# Mutations in a minibinder against a Luteococcus nuclear transport factor 2 family protein

The target is a nuclear transport factor 2 family protein from Luteococcus.

Target sequence: MTGLEQEGAGEQQELVELNRRIGEAESAADRDFFEALLCEQFVMQRPTGRLDDRAALLDGLATGAVRRTEQVKVQTFGERRAVVTCLVTKWQETEGGATGPGADAACFHNLRVFIRDGHAAPWRLLAWLNEPHPTR

Starting binder sequence: MSEEEEEEERIIMMLLKFLLAILQDKNPKIKVKNKKVIKAILEFLKEEGPNGSEVIESVIKKIEKFLKK

Modelled complex:
């Protein structure tokens, strides 16, 4: 049983790091990252309720926003499925290099569904739900 | 309700809103394209929901009934 407990903790850490990386990759408009991450059948629900597919996410990547990912929570289901929730605060990069979110920051509750072919396979993002989070 | 129960309810409501959006989209390609996603999310809900939550079970049954239309 010892190996299972350690493997479970490693999976959780792997997914926590992956989900922090997603926010960074969005802000960097890192197309290669998402091309490797997204399932072919990926679907995303935008905060407006609009459904975007893999192509729409990839084509919509843009720089200019800064993101902070917090409160990453992982639930795994067997070795092949996981659900992750997190809180993402998004604000615009400023000319002076100002840090931290201002009054224009937006906050979103994220839910992401991951799948993989087995414990040795990389996690792939199947679905991504966004909704507005009540202001701070 | 505990903070854990409130978070679980929010996750379920987000997933339900998402599934309904896919199933009710005017573009018929959205349903066909996303069938695997719907099934994957439903399987997640079944594993969490049967854990004693009547709300989750009721919601799962409604989604299953809707999918059979």
């Amino acid at each position: 049983m010892t190996g299972l407990e350690q493997e479970g903790a490693g999976e959780q850490q792997e997914l926590v790091e992956l989900n922090r990386r997603i926010g960074e990759a969005e802000s960097a408009a890192d197309r290669d990252f998402f091309e490797a991450l997204l399932c072919e059948q990926f679907v995303m629900q935008r905060p407006t309720g609009r459904l975007d597919d893999r192509a729409a996410l990839l084509d919509g990547l843009a720089t200019g926003a800064v993101r902070r990912t917090e409160q990453v929570k992982v639930q795994t289901f067997g070795e092949r499925r996981a659900v992750v929730t997190c809180l993402v605060t998004k604000w615009q990069e400023t000319e002076g290099g100002a840090t931290g979110p201002g009054a224009d920051a937006a906050c979103f509750h994220n839910l992401r569904v991951f799948i993989r072919d087995g414990h040795a396979a990389p996690w792939r993002l199947l679905a991504w739900l966004n909704e507005p989070h009540p202001t701070r | 309700m505990s903070e854990e129960e409130e978070e679980e309810e929010r996750i379920i409501m987000m997933l339900l809103k998402f599934l309904l959006a896919i199933l009710q989209d005017k573009n018929p390609k959205i349903k066909v394209k996303n069938k695997k996603v719907i099934k994957a999310i439903l399987e997640f809900l079944k594993e969490e929901g049967p854990n004693g939550s009547e709300v989750i079970e009721s919601v799962i049954k409604k989604i299953e009934k809707f999918l059979k239309k």

Every structure and binding outcome here comes from computation rather than experiment.

(1) The first variant changes the binder's V to T at position 37 and F to I at position 44. Its predicted affinity is higher than that of the starting design, so it becomes the reference, the design on which further mutations are made. Binder T37 keeps valine's contact with target L126, loses that with V43, and adds a hydrogen bond to the target's Q41 backbone. Binder I44 rests against target F77 and V83, as phenylalanine does. The new bond may explain the gain, but neither mutation is tested alone.

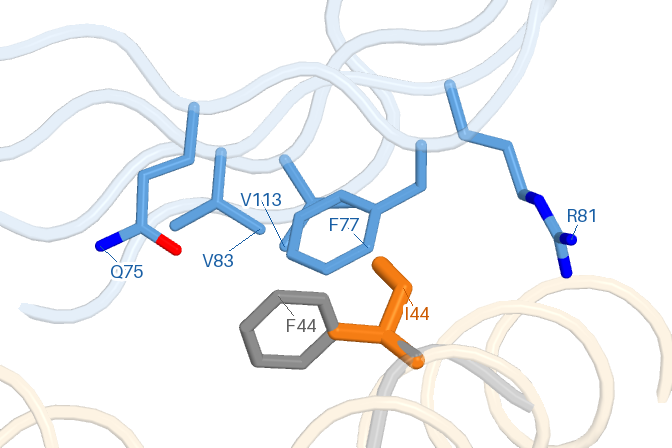
F to I at position 44 near target F77 and V83, with the old side chain gray, the new one orange and target residues blue. Each close-up shows one of several predicted models, with close polar atoms joined by dashes; the discussion ignores those that don't recur across predictions.

(2) With K to S at position 17 and E to L at position 48, predicted affinity is gained, and both mutations are carried forward. Binder S17 gives up lysine's salt bridge to target E131, which suggests that this pairing is dispensable. Binder L48 takes over glutamate's contact with target F77, whose aromatic ring plausibly prefers a nonpolar neighbor.

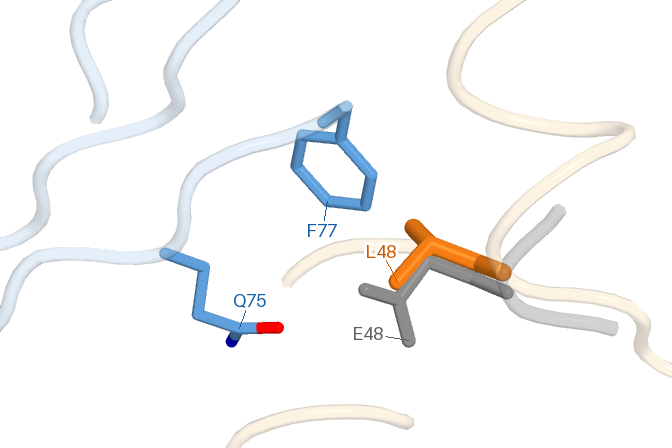
E to L at position 48, with target Q75 and F77.

(3) Next to the reference, the variant with K to M at position 33 and I to A at position 44 is predicted to bind worse. Binder position 33 loses only a glancing contact with target Q41. Binder I44 spans target F77, R81 and V83, whereas alanine reaches only F77, and some packing on target L51 and L111 also disappears. The shortened side chain at 44 is the likelier cause.

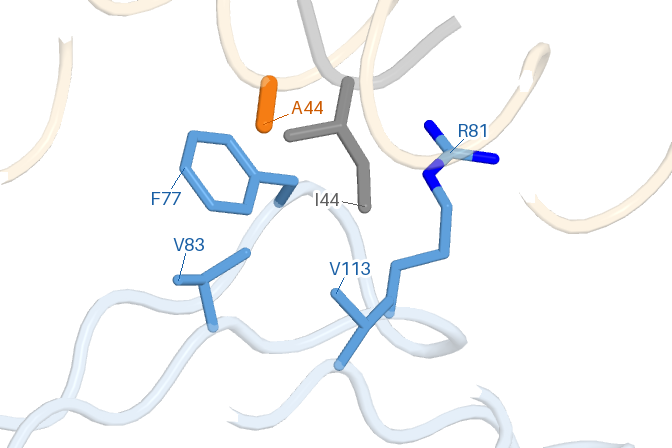
I to A at position 44, with target F77, R81 and V83.

(4) For F to P at position 18 and E to Q at position 47, computed affinity is far lower than the reference's. Binder F18 lies across target V43, Q45, L51, A127 and L129; proline only grazes Q45 and L129, and the binder shifts. Binder Q47 still meets target F77. Proline probably does the damage, since it removes a broad ring and tends to disrupt helices.

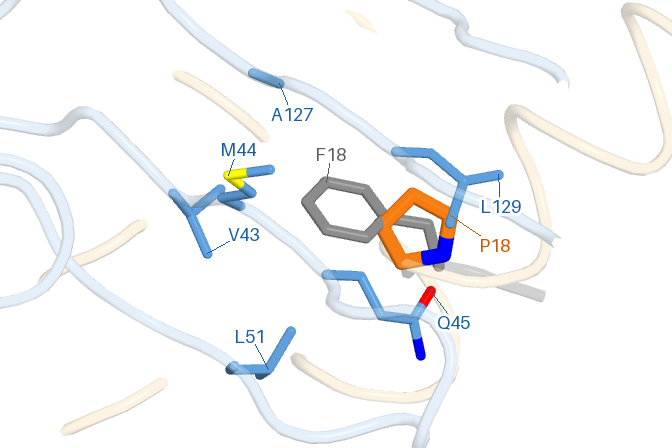
F to P at position 18, with target V43, Q45, L51, A127 and L129.

(5) As a result of L to S at position 15 and F to Y at position 18, much predicted affinity is lost. In the reference, binder L15 sits against target L111 and binder F18 covers its broad patch. The variant cannot be placed reliably on the target, so its contacts are unknown. Both mutations put hydroxyl groups at nonpolar positions, and this pair alone cannot show which matters.

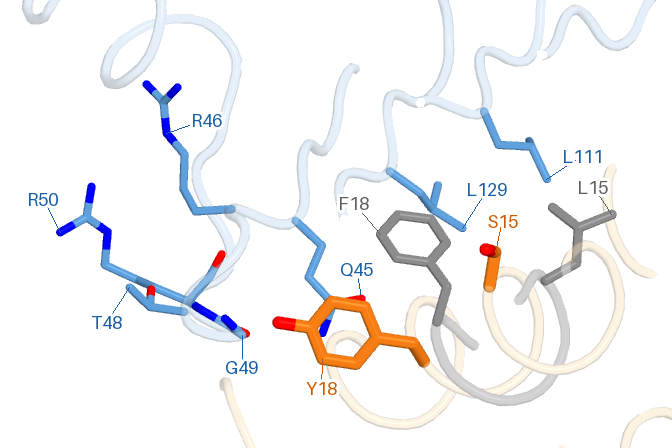
L to S at position 15 and F to Y at position 18, overlaid on the reference pose near target Q45, L111 and L129.

(6) The variant with R to I at position 10 and I to K at position 22 is expected to bind far worse than the reference. Binder R10 leans on target H109 and forms a salt bridge with target E131, while isoleucine only brushes H109. Binder I22 packs against target V43 and L51, which lysine hardly touches. The lost arginine contacts or the new charge beside a hydrophobic patch could each contribute.

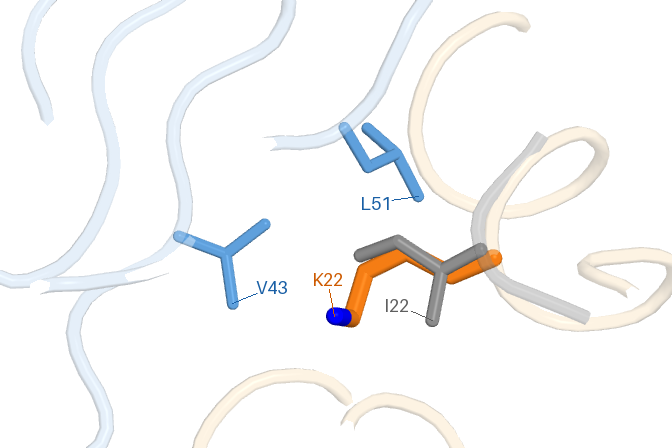
I to K at position 22, with target V43 and L51.

(7) With F to Y at position 18 and E to Q at position 43, modelled affinity is about the same as that of the reference, which is retained. Binder Y18 keeps most of phenylalanine's packing, losing target L51 but hydrogen bonding to the target's V43 backbone. Binder Q43 touches target R81 without glutamate's salt bridge. Tyrosine thus seems tolerated, pointing to serine at 15 as the main liability in variant 5.

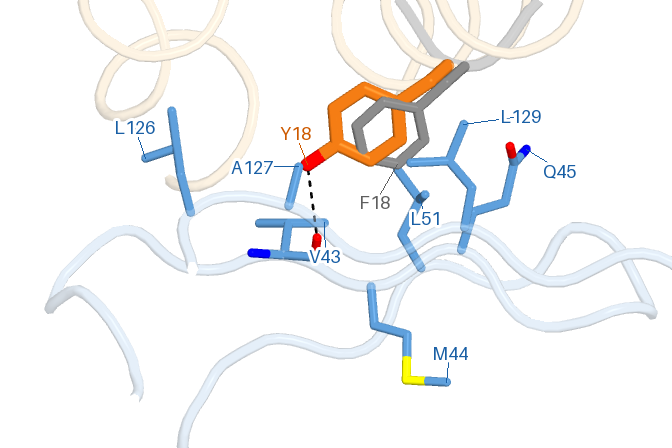
F to Y at position 18, with target V43, Q45, A127 and L129.

(8) Through E to N at position 8 and A to R at position 21, predicted affinity is gained, and this variant becomes the reference. Binder N8 hydrogen bonds to target Q75, where glutamate has no stable partner. Binder A21 scarcely reaches target Q45 and L51, but arginine lies along Q45, G49 and L51 and hydrogen bonds to Q45 and the G49 backbone. Its long stem and polar tip appear to suit this mixed surface, although the gain could come from either mutation.

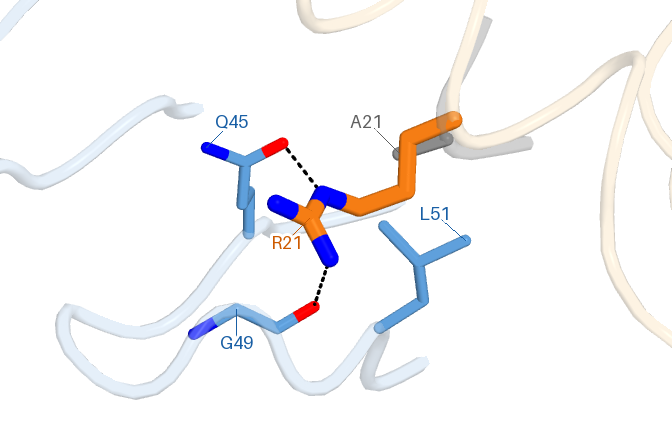
A to R at position 21, with target Q45, G49 and L51.

(9) The variant with E to K at position 4 and N to A at position 34 is predicted to bind about as well as the reference, and is not adopted. Binder K4 skims target Q75, where glutamate makes no lasting contact. Binder A34 keeps a faint contact with target V43 and drops one with Q41. Both positions appear peripheral in this design.

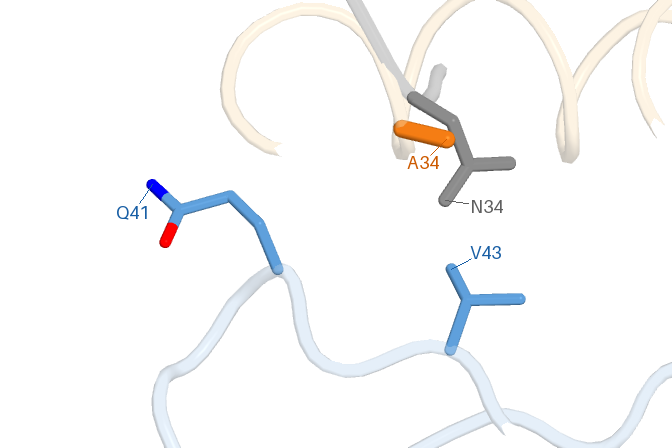
N to A at position 34, with target Q41 and V43.

(10) For K to R at position 33 and I to Y at position 41, predicted affinity is far lower than the reference's. Binder R33 fails to keep lysine's salt bridge to target D53. Binder I41 only grazes target V113 and A127, whereas tyrosine presses on L126 and A127. The bulky ring may displace the neighboring helix, since binder R10 and R21 both lose packing.

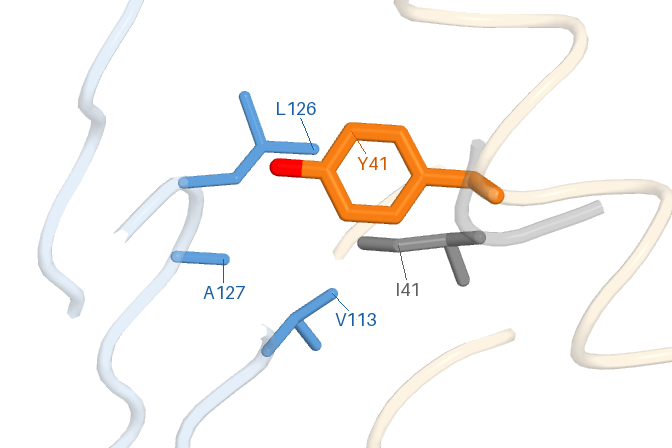
I to Y at position 41, with target V113, L126 and A127.

(11) As a result of R to N at position 21 and L to V at position 48, computed affinity is lost. Binder N21 preserves the hydrogen bonds to target Q45 and G49 but packs only against L51. Binder V48 still touches target F77. Both side chains are shorter, so reduced surface coverage may be responsible.

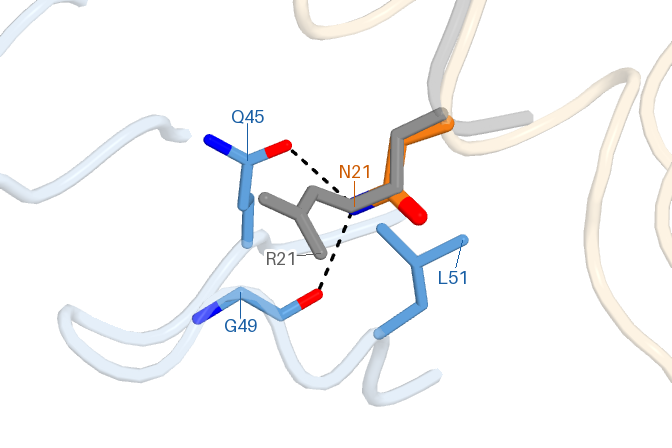
R to N at position 21, with target Q45, G49 and L51.

(12) Next to the reference, the variant with I to E at position 22 and E to M at position 47 is modelled to bind worse. Binder position 22 remains at the edge of target V43 and L51, and position 47 stays on target F77, so the direct contacts do not explain the result. Binder F18 and R21 lose some packing, perhaps because the nearby charge at 22 unsettles them.

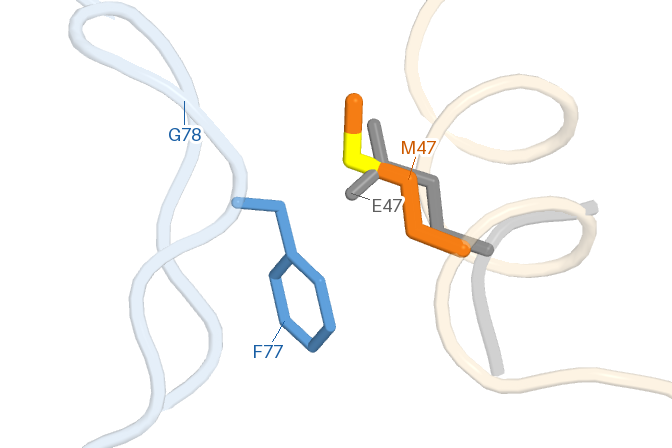
E to M at position 47, with target F77 and G78.

(13) With I to L at position 11 and R to L at position 21, expected affinity is lower than the reference's. Binder I11 contacts target V83, T85 and L111, while leucine, branched differently, retains only L111. Binder L21 packs against target Q45 and L51, but its side chain cannot form arginine's hydrogen bonds. Either loss could account for the decline.

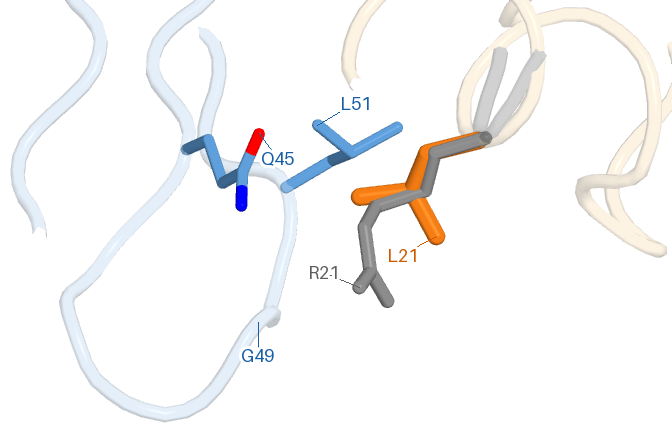
R to L at position 21, with target Q45, G49 and L51.

(14) Following R to K at position 21 and L to Q at position 48, predicted affinity is lost. Binder K21 touches target Q45 and L51 but lacks arginine's hydrogen bonds and its contact with G49, suggesting that positive charge alone is insufficient. Binder Q48 stays against target F77, where its polarity may add to the cost.

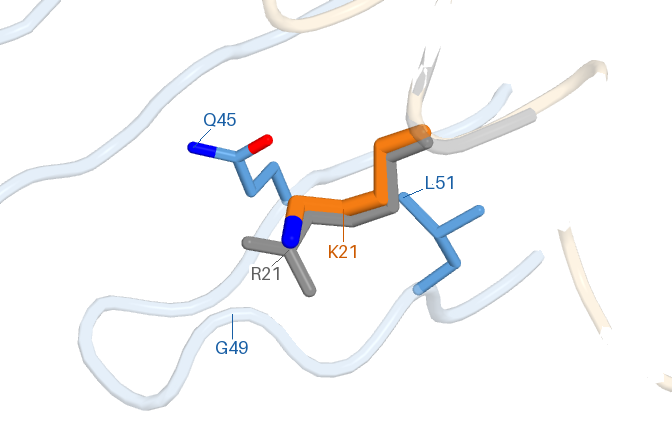
R to K at position 21, with target Q45, G49 and L51.

(15) The variant with A to T at position 40 and I to N at position 41 is predicted to bind better than the reference, and replaces it. Binder T40 turns alanine's marginal contacts with target R81 and L126 into packing, while binder N41, like isoleucine, only skims target V113 and A127. Elsewhere the binder gains contacts with target V43, L51 and T85, and loses the D53 salt bridge and some other packing on R81. Threonine may fill a small gap, though its effect is not isolated.

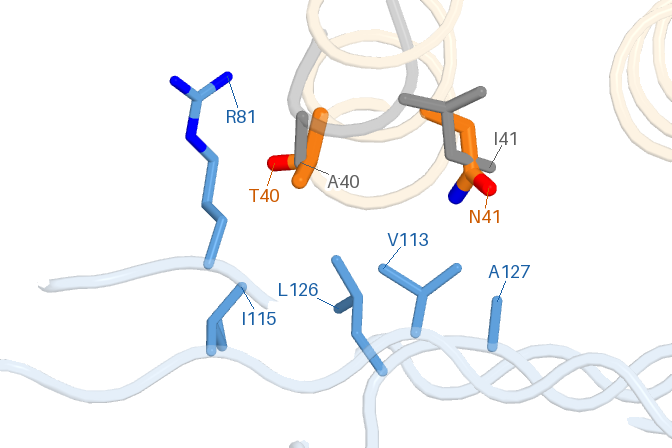
A to T at position 40 and I to N at position 41, with target R81, V113, L126 and A127.

(16) For T to I at position 37 and E to K at position 47, computed affinity is far lower than the reference's. Binder I37 still meets target V43 and L126, but threonine's hydrogen bond to the Q41 backbone is gone. Binder K47 remains on target F77 and loses the salt bridge to R81, which it may now repel. Both polar losses plausibly matter.

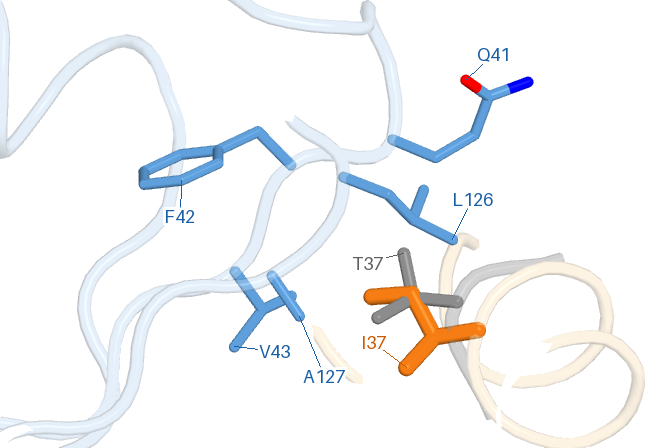
T to I at position 37, with target Q41, V43 and L126.

(17) With E to K at position 6 and V to K at position 32, predicted affinity is neither appreciably gained nor lost, and the reference stands. Neither binder position holds a stable target contact before or after mutation, which probably explains the tolerance.

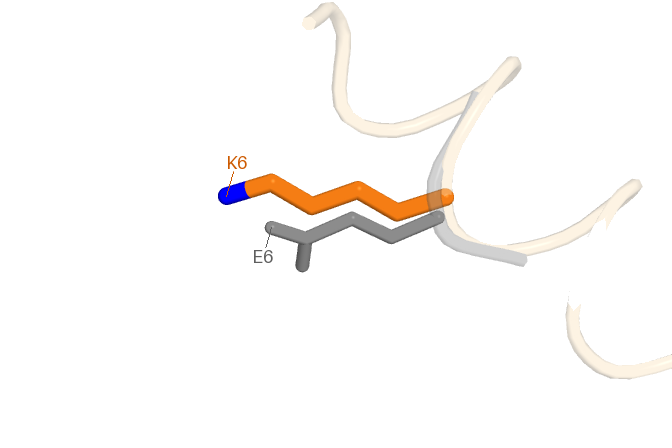
E to K at position 6, with no target residue close enough to be drawn.

The best design overall is variant 15, which has a confidently modelled interface and is predicted to bind far better than the start. It carries the new residues N8, S17, R21, T37, T40, N41, I44 and L48.

Final binder sequence: MSEEEEENERIIMMLLSFLLRILQDKNPKIKVKNKKTIKTNLEILKELGPNGSEVIESVIKKIEKFLKK

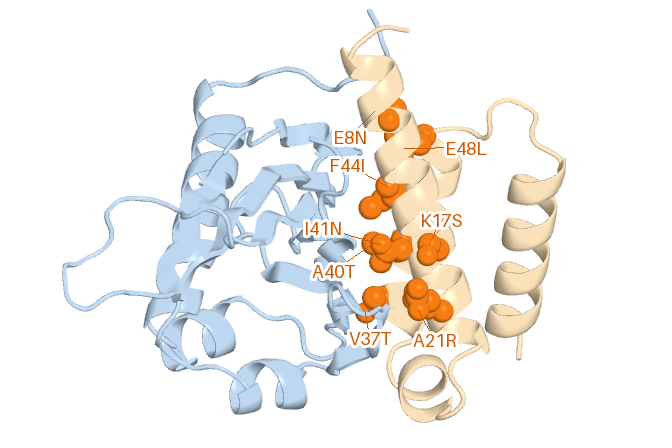
The final complex, with the target pale blue, the binder pale orange and side chains that differ from the start as orange spheres.

The predictions favor a binder whose first helix lays a hydrophobic face on the target's strands. Binder I11, M14 and L15 gather around target L111, an aromatic ring at 18 covers target V43, Q45, A127 and L129, and a nonpolar residue at 22 meets target L51. At the margins, they favor asparagine at 8 for target Q75, arginine at 10 for target H109, and arginine at 21 for target Q45 and G49, although binder R21 shows packing without hydrogen bonds in the final model.

On the binder's third helix, they favor threonine at 37 to hydrogen bond to the target's Q41 backbone, threonine at 40 against target R81 and L126, aliphatic bulk at 44 and 48 around target F77, and glutamate at 47 to pair with target R81. They argue against proline at 18, serine at 15, a charge at 22, a large ring at 41, alanine at 44, and isoleucine at 37 together with lysine at 47. Because every variant pairs two mutations, each single-position preference remains an inference.